Nanobody design against a bacterial CoA-binding protein

Target, a bacterial CoA-binding protein: MFISPSDSDIKNLLSTAKTIAIVGLSPRTERPSNGVARYLIEAGYRIIPVNPGQSEILSLKCYADLSEVGEKVDIVNVFRRAEDTPGIVEMAAAYNAPAVWLQQGIISQKSAEIAHRTGMFFIMDRCIKIEHQRLAIGITKSS

Starting nanobody, numbered sequentially along the chain: DVQLQASGGGSVQAGGSLRLSCVASQNISDFDYLGWYRQVPGSQRERVALIIYGIIRYAGSVEGRFTISRDNAKNSIYLQMNNLKPEDSAVYYCRAVNDRSYWGQGTQVTVSS

In silico complex, binder last:
Amino acid sequence: MFISPSDSDIKNLLSTAKTIAIVGLSPRTERPSNGVARYLIEAGYRIIPVNPGQSEILSLKCYADLSEVGEKVDIVNVFRRAEDTPGIVEMAAAYNAPAVWLQQGIISQKSAEIAHRTGMFFIMDRCIKIEHQRLAIGITKSS
Amino acid sequence: DVQLQASGGGSVQAGGSLRLSCVASQNISDFDYLGWYRQVPGSQRERVALIIYGIIRYAGSVEGRFTISRDNAKNSIYLQMNNLKPEDSAVYYCRAVNDRSYWGQGTQVTVSS
């Protein structure tokens, strides 16, 4: 059974993370993933877009797949349909990412079970932008 | 460059205990993540325990049986493994991550029934 992380745990994660891969980041400015990405860039995080079929989003190199990124990723933030998220959580585990965050409205018990099985920090059904604002994290240096 | 030296592996009967140690060549408080992984031949390494800035997570298969800990003064990370099962047999690797990922050379754990 999934148990949501405490505010203290979320604050620690957001205060210490530097690099966030956003799976399902859209190049369209009206999409929620784009707005969240812009917020996180402004907050000082290094953002790595992951979206097949795009080479660049928000002037950042975009990878077709998480496995191609080649650098440390602290949080895998996911904007995909709930039924697609278990496979993404498996890929994040294979990439040795420490944390996976499914965005608001995305609920997958199967994804939570995979994260638990693989020892990952896991959040779902929350917006990372809203939590960052609510917990008063401030500006993060991405290096 | 960072060196990680893992030790403490060995053979033990099911139900037994082992304590793994991993000594780093630099201050372990400099790392973002610390963890233990294990690998059986022919499989990918799997994470069994993770420390990320005071947050501890365990793989479900070891939760309640394994405890990860650290000793900053000794630059060491530990894995206490209790109630060991044959399926815990693997080479265990410690890992430390800052902007780069560093791995220990591994220590073999063999659990017989």
């Amino acid at each position: 059974m999934f148990i949501s992380p405490s505010d203290s745990d979320i604050k620690n994660l957001l205060s210490t993370a530097k690099t966030i891969a956003i799976v399902g980041l859209s190049p369209r400015t009206e999409r929620p993933s784009n707005g969240v990405a812009r917020y996180l860039i402004e907050a000082g995080y290094r953002i790595i877009p992951v979206n097949p079929g795009q080479s660049e989003i928000l002037s950042l190199k975009c990878y077709a797949d998480l496995s191609e990124v080649g650098e440390k990723v602290d949080i895998v933030n996911v904007f995909r349909r709930a039924e697609d998220t278990p496979g993404i959580v498996e890929m994040a585990a294979a990439y040795n990412a420490p944390a996976v965050w499914l965005q608001q409205g995305i609920i997958s018990q199967k994804s939570a079970e995979i994260a638990h099985r693989t020892g990952m920090f896991f959040i779902m059904d929350r917006c990372i932008k809203i939590e960052h604002q609510r917990l008063a994290i401030g500006i993060t240096k991405s290096s | 460059d960072v060196q990680l030296q893992a030790s403490g592996g060995g053979s033990v009967q099911a139900g037994g205990s082992l304590r793994l140690s991993c000594v780093a060549s630099q201050n372990i408080s400099d790392f973002d993540y610390l963890g233990w992984y294990r690998q059986v031949p022919g499989s990918q390494r799997e994470r069994v325990a993770l420390i990320i800035y005071g947050i501890i997570r365990y793989a479900g298969s070891v939760e309640g049986r394994f405890t990860i800990s650290r000793d900053n003064a000794k630059n060491s990370i530990y894995l206490q493994m209790n109630n060991l099962k044959p399926e815990d047999s693997a080479v265990y690797y410690c890992r430390a991550v800052n902007d780069r990922s560093y791995w220990g050379q591994g220590t073999q754990v063999t659990v017989s029934s």

All structures and binding effects here are computed, and none has been measured.

Step 1. The binder bearing Y53→N is predicted to underperform the starting design. In the binder's CDR2, Y53 rests against target T16, whereas the asparagine variant cannot be placed reliably. Losing the ring's broad surface may be the cost. The starting design stays.

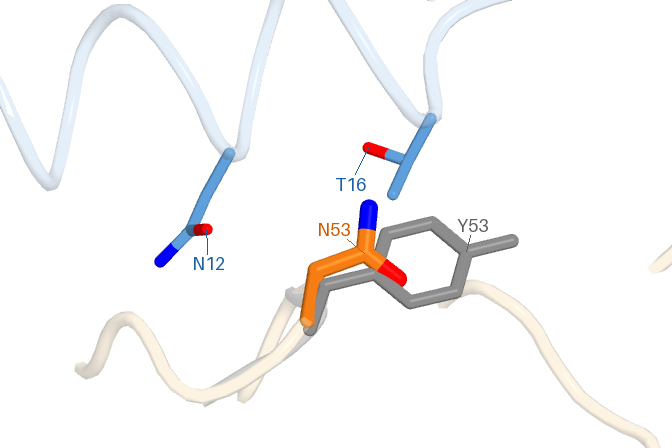
Y53→N overlaid on the earlier pose near target N12 and T16, with the old side chain gray, the new one orange and target residues blue. Each close-up shows one of several predicted models, with close polar atoms joined by dashes; a bond that most other predictions lack is treated as absent in the text.

Step 2. Quick pass on I55→L + R57→Q: seems to hurt predicted binding. In CDR2, I55 touches target D9 and F121, while R57 forms a salt bridge with D9 and lies along target G119, M120 and F121. Glutamine lacks the charge and leucine branches differently, but with no dependable model of the complex, neither can be singled out. Both are dropped.

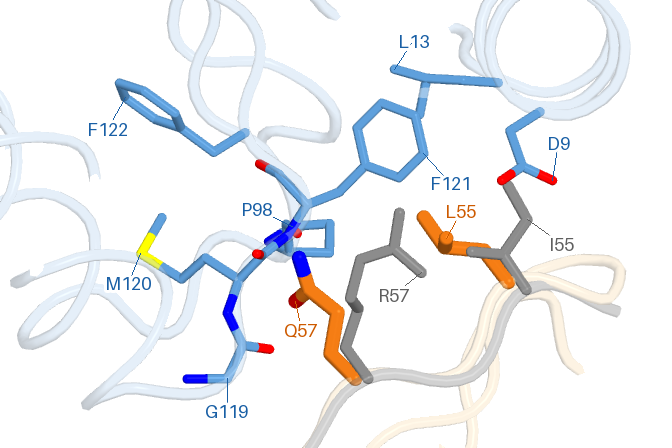
I55→L + R57→Q overlaid on the earlier pose near target D9, G119, M120 and F121.

Step 3. Y53→F renders the binder more potent at binding the target, by prediction. Tyrosine touches only target T16. Phenylalanine also reaches target L13 and A17, and its backbone hydrogen-bonds to target N12. Without the hydroxyl, the ring probably settles more easily onto this largely nonpolar patch. This becomes the best design so far.

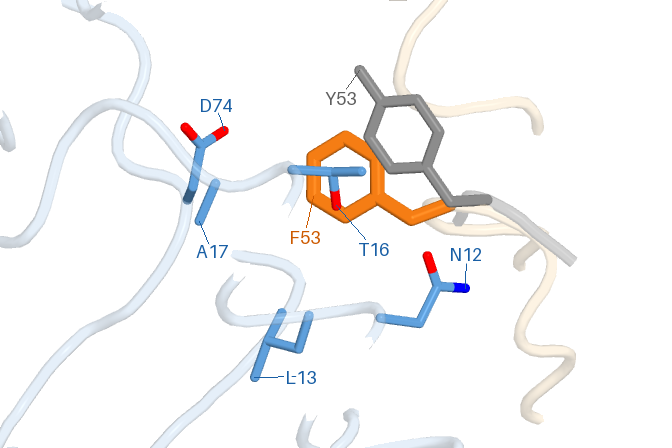
Y53→F with target N12, L13, T16 and A17.

Step 4. The binder bearing I52→F is predicted to outperform the best design so far by a wide margin. Isoleucine at this CDR2 position meets target P98, while phenylalanine spans P98 and target F121, plausibly filling the hydrophobic space between them. In the framework, binder G60 gains a backbone hydrogen bond with target R117, and binder R47 loses one to the backbone of target T118. F52 is carried forward alongside F53.

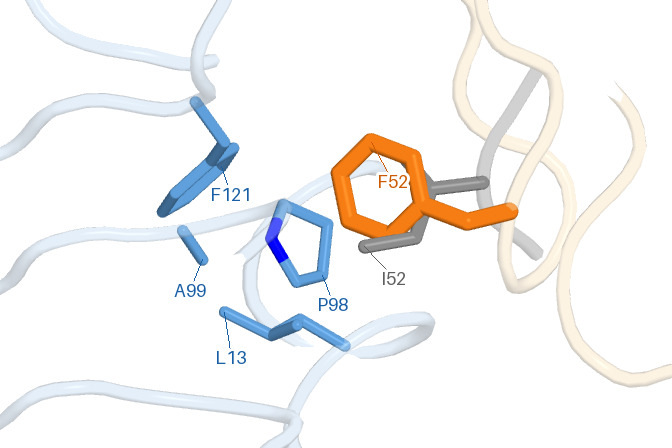
I52→F with target L13, P98, A99 and F121.

Step 5. Quick pass on F53→T: seems to hurt predicted binding badly. In the best design so far, F53 covers target L13, T16, A17 and D74, but threonine reaches only T16. Binder F52 also loses target F121, and binder I55 loses target L13, suggesting that the ring supports its neighbors. New contacts elsewhere, including a salt bridge from binder D32 to target K18, do not compensate. F53 stays.

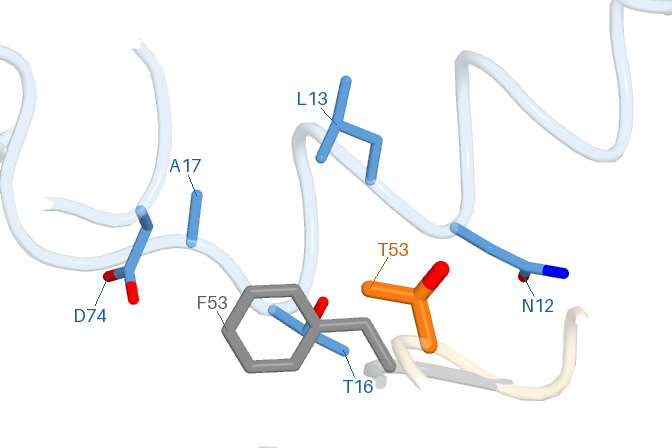
F53→T with target L13, T16, A17 and D74.

Step 6. G54→M renders the binder less potent in the prediction. Both residues only graze target N12, so methionine adds little, while binder F53 loses target L13 and binder I55 loses target D9. Glycine may allow a CDR2 backbone shape that seats both neighbors, and it is retained.

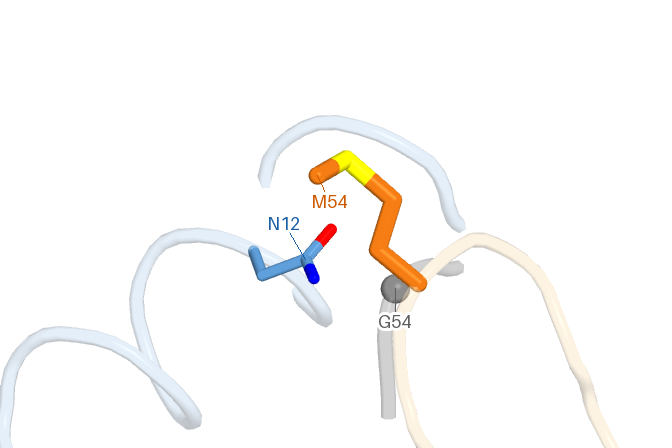
G54→M with target N12.

Step 7. The binder bearing Y33→W + F53→L is predicted to fall far below the best design so far. In CDR1, Y33 lies against target K72 and P98 and hydrogen-bonds to target D74 and the backbone of target V73. Tryptophan keeps the packing and the D74 bond but loses the V73 bond. L53 gains a backbone bond to target N12 but gives up target L13 and D74, and binder F52 slips off target F121. Either mutation could be responsible, and neither is kept.

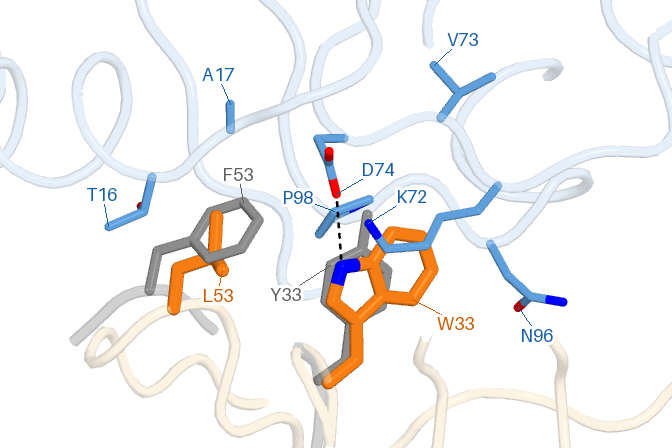
Y33→W + F53→L with target T16, A17, K72, V73, D74 and P98.

Step 8. Quick pass on F52→R: seems very harmful to predicted binding. Phenylalanine sits against target P98 and F121, and the arginine variant finds no convincing placement. Burying a charge among these nonpolar side chains is likely costly. F52 stays.

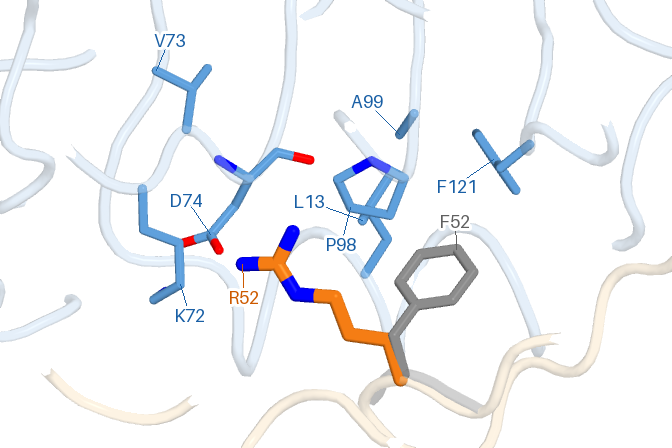
F52→R overlaid on the earlier pose near target L13, P98 and F121.

Step 9. F52→L renders the binder much less potent, as modelled. Leucine keeps target P98 and picks up target L13 but misses target F121, and binder F53 loses target D74. Like the original isoleucine, it is hydrophobic yet does worse than phenylalanine, which suggests that the ring's reach and flat shape matter. The mutation is dropped.

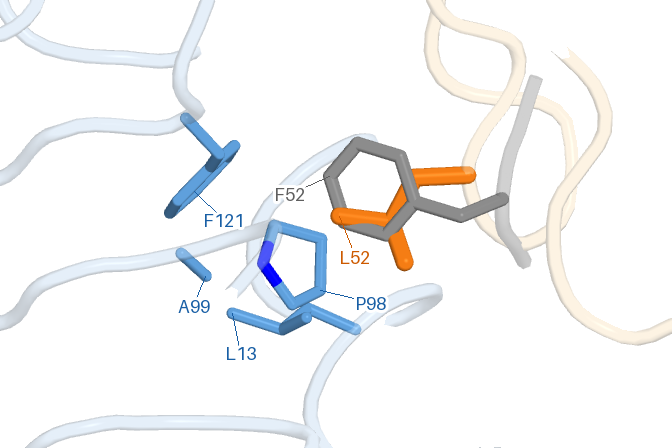
F52→L with target L13, P98 and F121.

Step 10. The binder bearing D32→Y is predicted to underperform the best design so far severely. D32, in CDR1, forms a salt bridge with target K72, and the tyrosine variant has no trustworthy pose. A bulky neutral ring is probably a poor substitute for a carboxylate beside lysine. D32 stays.

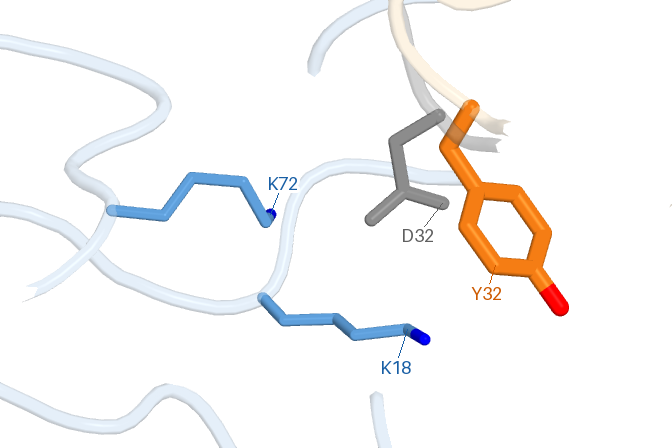
D32→Y overlaid on the earlier pose near target K18 and K72.

Step 11. Quick pass on Y33→N + R57→E: seems to weaken predicted binding sharply. Y33 bonds to target V73 and D74, and R57 now lies along target G119, M120 and F121 without its earlier salt bridge. The variant's contacts are unresolved. Asparagine may be too short, and glutamate may be repelled by target D9, but the effects cannot be separated. Both are dropped.

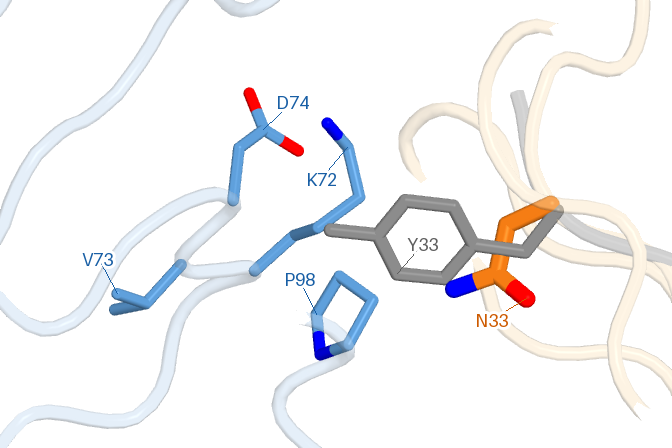
Y33→N with target K72, V73, D74 and P98, overlaid on the earlier pose.

Step 12. Y33→F + I55→L renders the binder far less potent by prediction, with no reliable pose. Phenylalanine lacks the hydroxyl that lets tyrosine bond to target V73 and D74, and leucine reshapes the side chain lying against target D9, L13 and F121. The lost hydroxyl is a plausible cause, but I55→L also appears in the setback of step 2. Neither is kept.

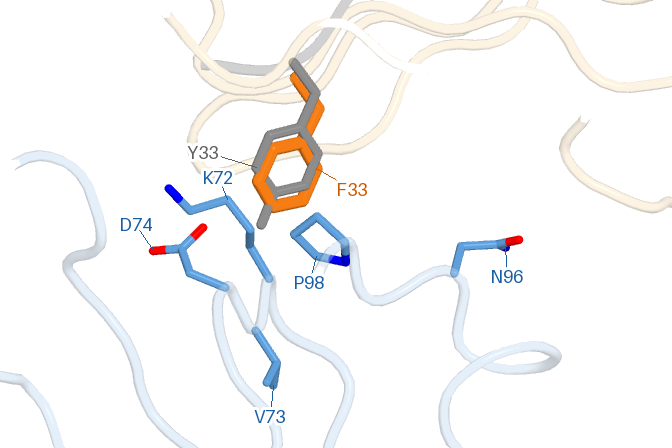
Y33→F with target K72, V73, D74 and P98.

Step 13. The binder bearing Y33→R + F53→W is predicted to do far worse than the best design so far. R33 keeps the bond to target V73 and forms a salt bridge with target D74, but brings positive charge close to target K72. W53 touches only target T16, leaving the rest of phenylalanine's patch. Repulsion, an oversized ring or both may explain the result, and the pair is dropped.

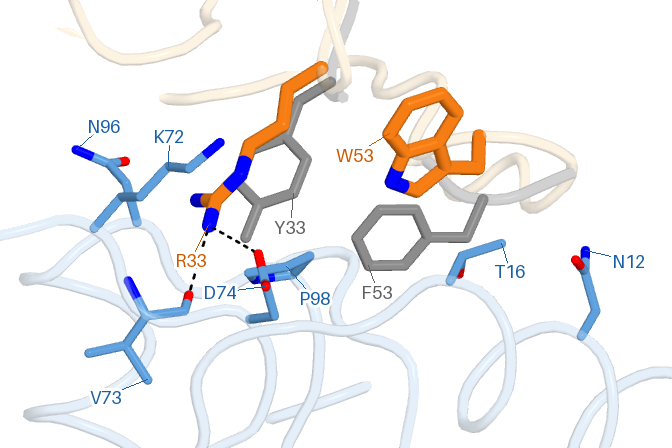
Y33→R + F53→W with target T16, K72, V73, D74 and P98.

Step 14. Quick pass on Y33→D: seems to hurt predicted binding greatly. Tyrosine's packing and hydrogen bonds give way to an uncertain pose. Aspartate has no ring to lay on target K72 and P98 and would bring negative charge toward target D74. This lone mutation supports the importance of Y33, which stays.

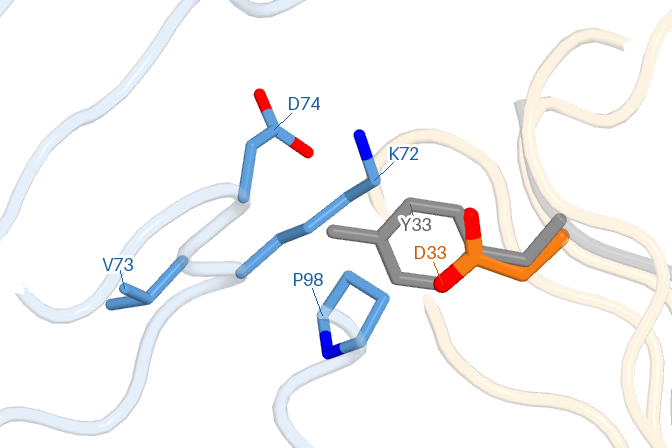
Y33→D with target K72, V73, D74 and P98.

Step 15. F53→N + Y58→T renders the binder much less potent in the model. N53 hydrogen-bonds to target T16 and, through its backbone, to target N12, but leaves target L13, A17 and D74. Binder F52 again loses target F121. CDR2 position 58 only brushes target H116 and G119 with either residue, so the missing ring at 53 is the likelier cause, though it is not isolated here. Both are dropped.

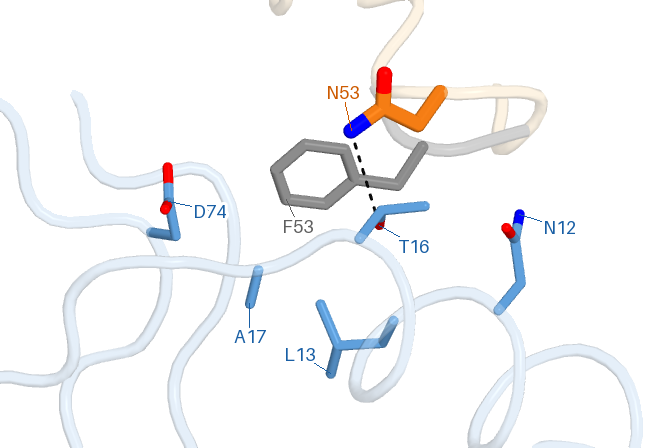
F53→N with target N12, L13, T16, A17 and D74.

Step 16. The binder bearing Y58→N + R95→K is predicted to perform about like the best design so far. Position 58 still skims target H116 and G119, and position 95, in CDR3, scarcely reaches target N96, which may explain the tolerance. Binder R47 gains a hydrogen bond to the backbone of target G119, while binder E63 loses one to H116. The pair is not adopted.

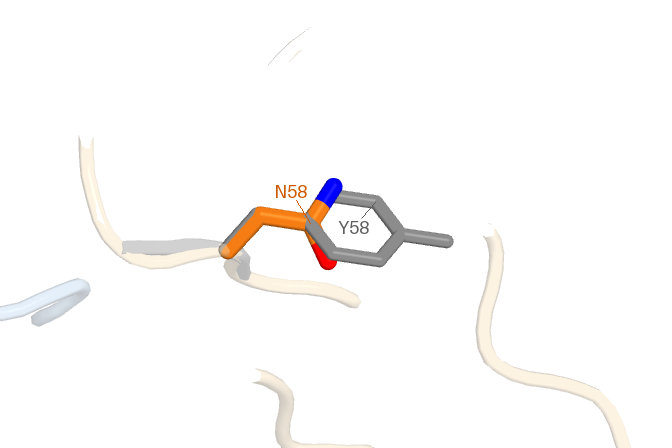
Y58→N, with no target residue close enough to draw.

Step 17. Quick pass on Y33→P + R57→F: seems to damage predicted binding heavily, and no credible pose emerges. Proline cannot make tyrosine's bonds to target V73 and D74 and may distort CDR1. Phenylalanine replaces the flexible arginine along target G119, M120 and F121, but its own effect is unknown. Neither is kept.

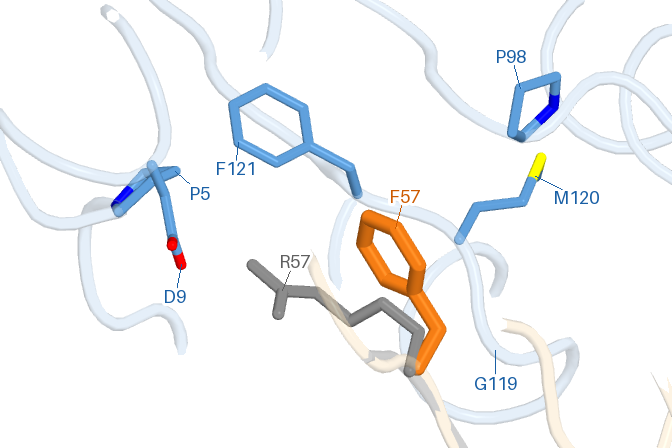
R57→F overlaid on the earlier pose near target D9, G119, M120 and F121.

Step 18. R57→V + R95→Y renders the binder more potent by prediction. Valine keeps target G119 and F121 while giving up M120, and Y95, like arginine, hardly meets target N96. In the framework, binder Y37 gains a hydrogen bond to N96, and binder R47 now rests on G119 and bonds to its backbone. Removing two long, charged side chains may let the framework settle closer, though neither mutation can take the credit alone. Both are kept.

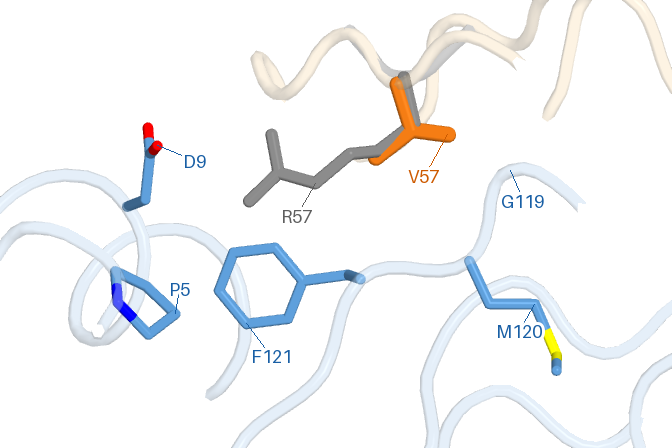
R57→V with target D9, G119, M120 and F121.

The best design overall carries I52→F + Y53→F + R57→V + R95→Y. It is predicted to bind far better than the starting design, with a confidently modelled interface.

Final sequence: DVQLQASGGGSVQAGGSLRLSCVASQNISDFDYLGWYRQVPGSQRERVALIFFGIIVYAGSVEGRFTISRDNAKNSIYLQMNNLKPEDSAVYYCYAVNDRSYWGQGTQVTVSS

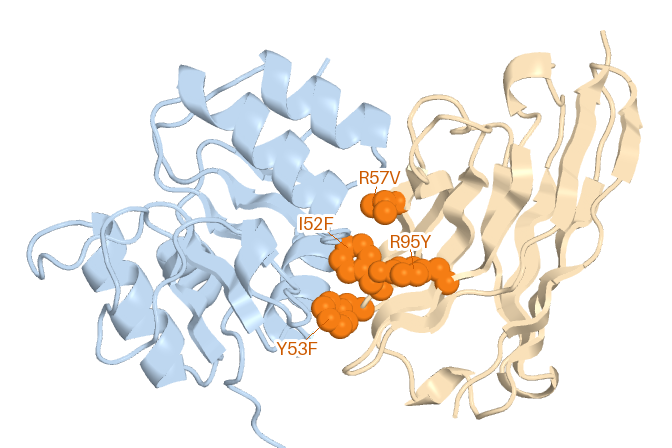
The final complex, with the target pale blue, the binder pale orange and side chains that differ from the start as orange spheres.

Against this target, the predictions favor a hydrophobic CDR2, with phenylalanine at binder position 52 spanning target P98 and F121, and another at 53 covering target L13, T16 and A17. Around them, they favor keeping G54 and I55, with valine at 57 when paired with tyrosine at 95. In CDR1 they favor an acidic D32 opposite target K72, and Y33, which combines ring packing with hydrogen bonds to target V73 and D74. The binder's framework completes the modelled interface: Y37 and R47 bond to target N96, R47 also to the backbone of target A97 and G119, and G60 and E63 to target H116, while L50 rests on target P98.

The predictions argue against aliphatic or charged residues at binder position 52, small polar ones at 53, bulk at 54 and losing the acid at 32. Every variant replacing Y33 fares much worse, although most carry a second mutation. Extra hydrogen bonds or salt bridges do not rescue the variants that lose aromatic packing in CDR2.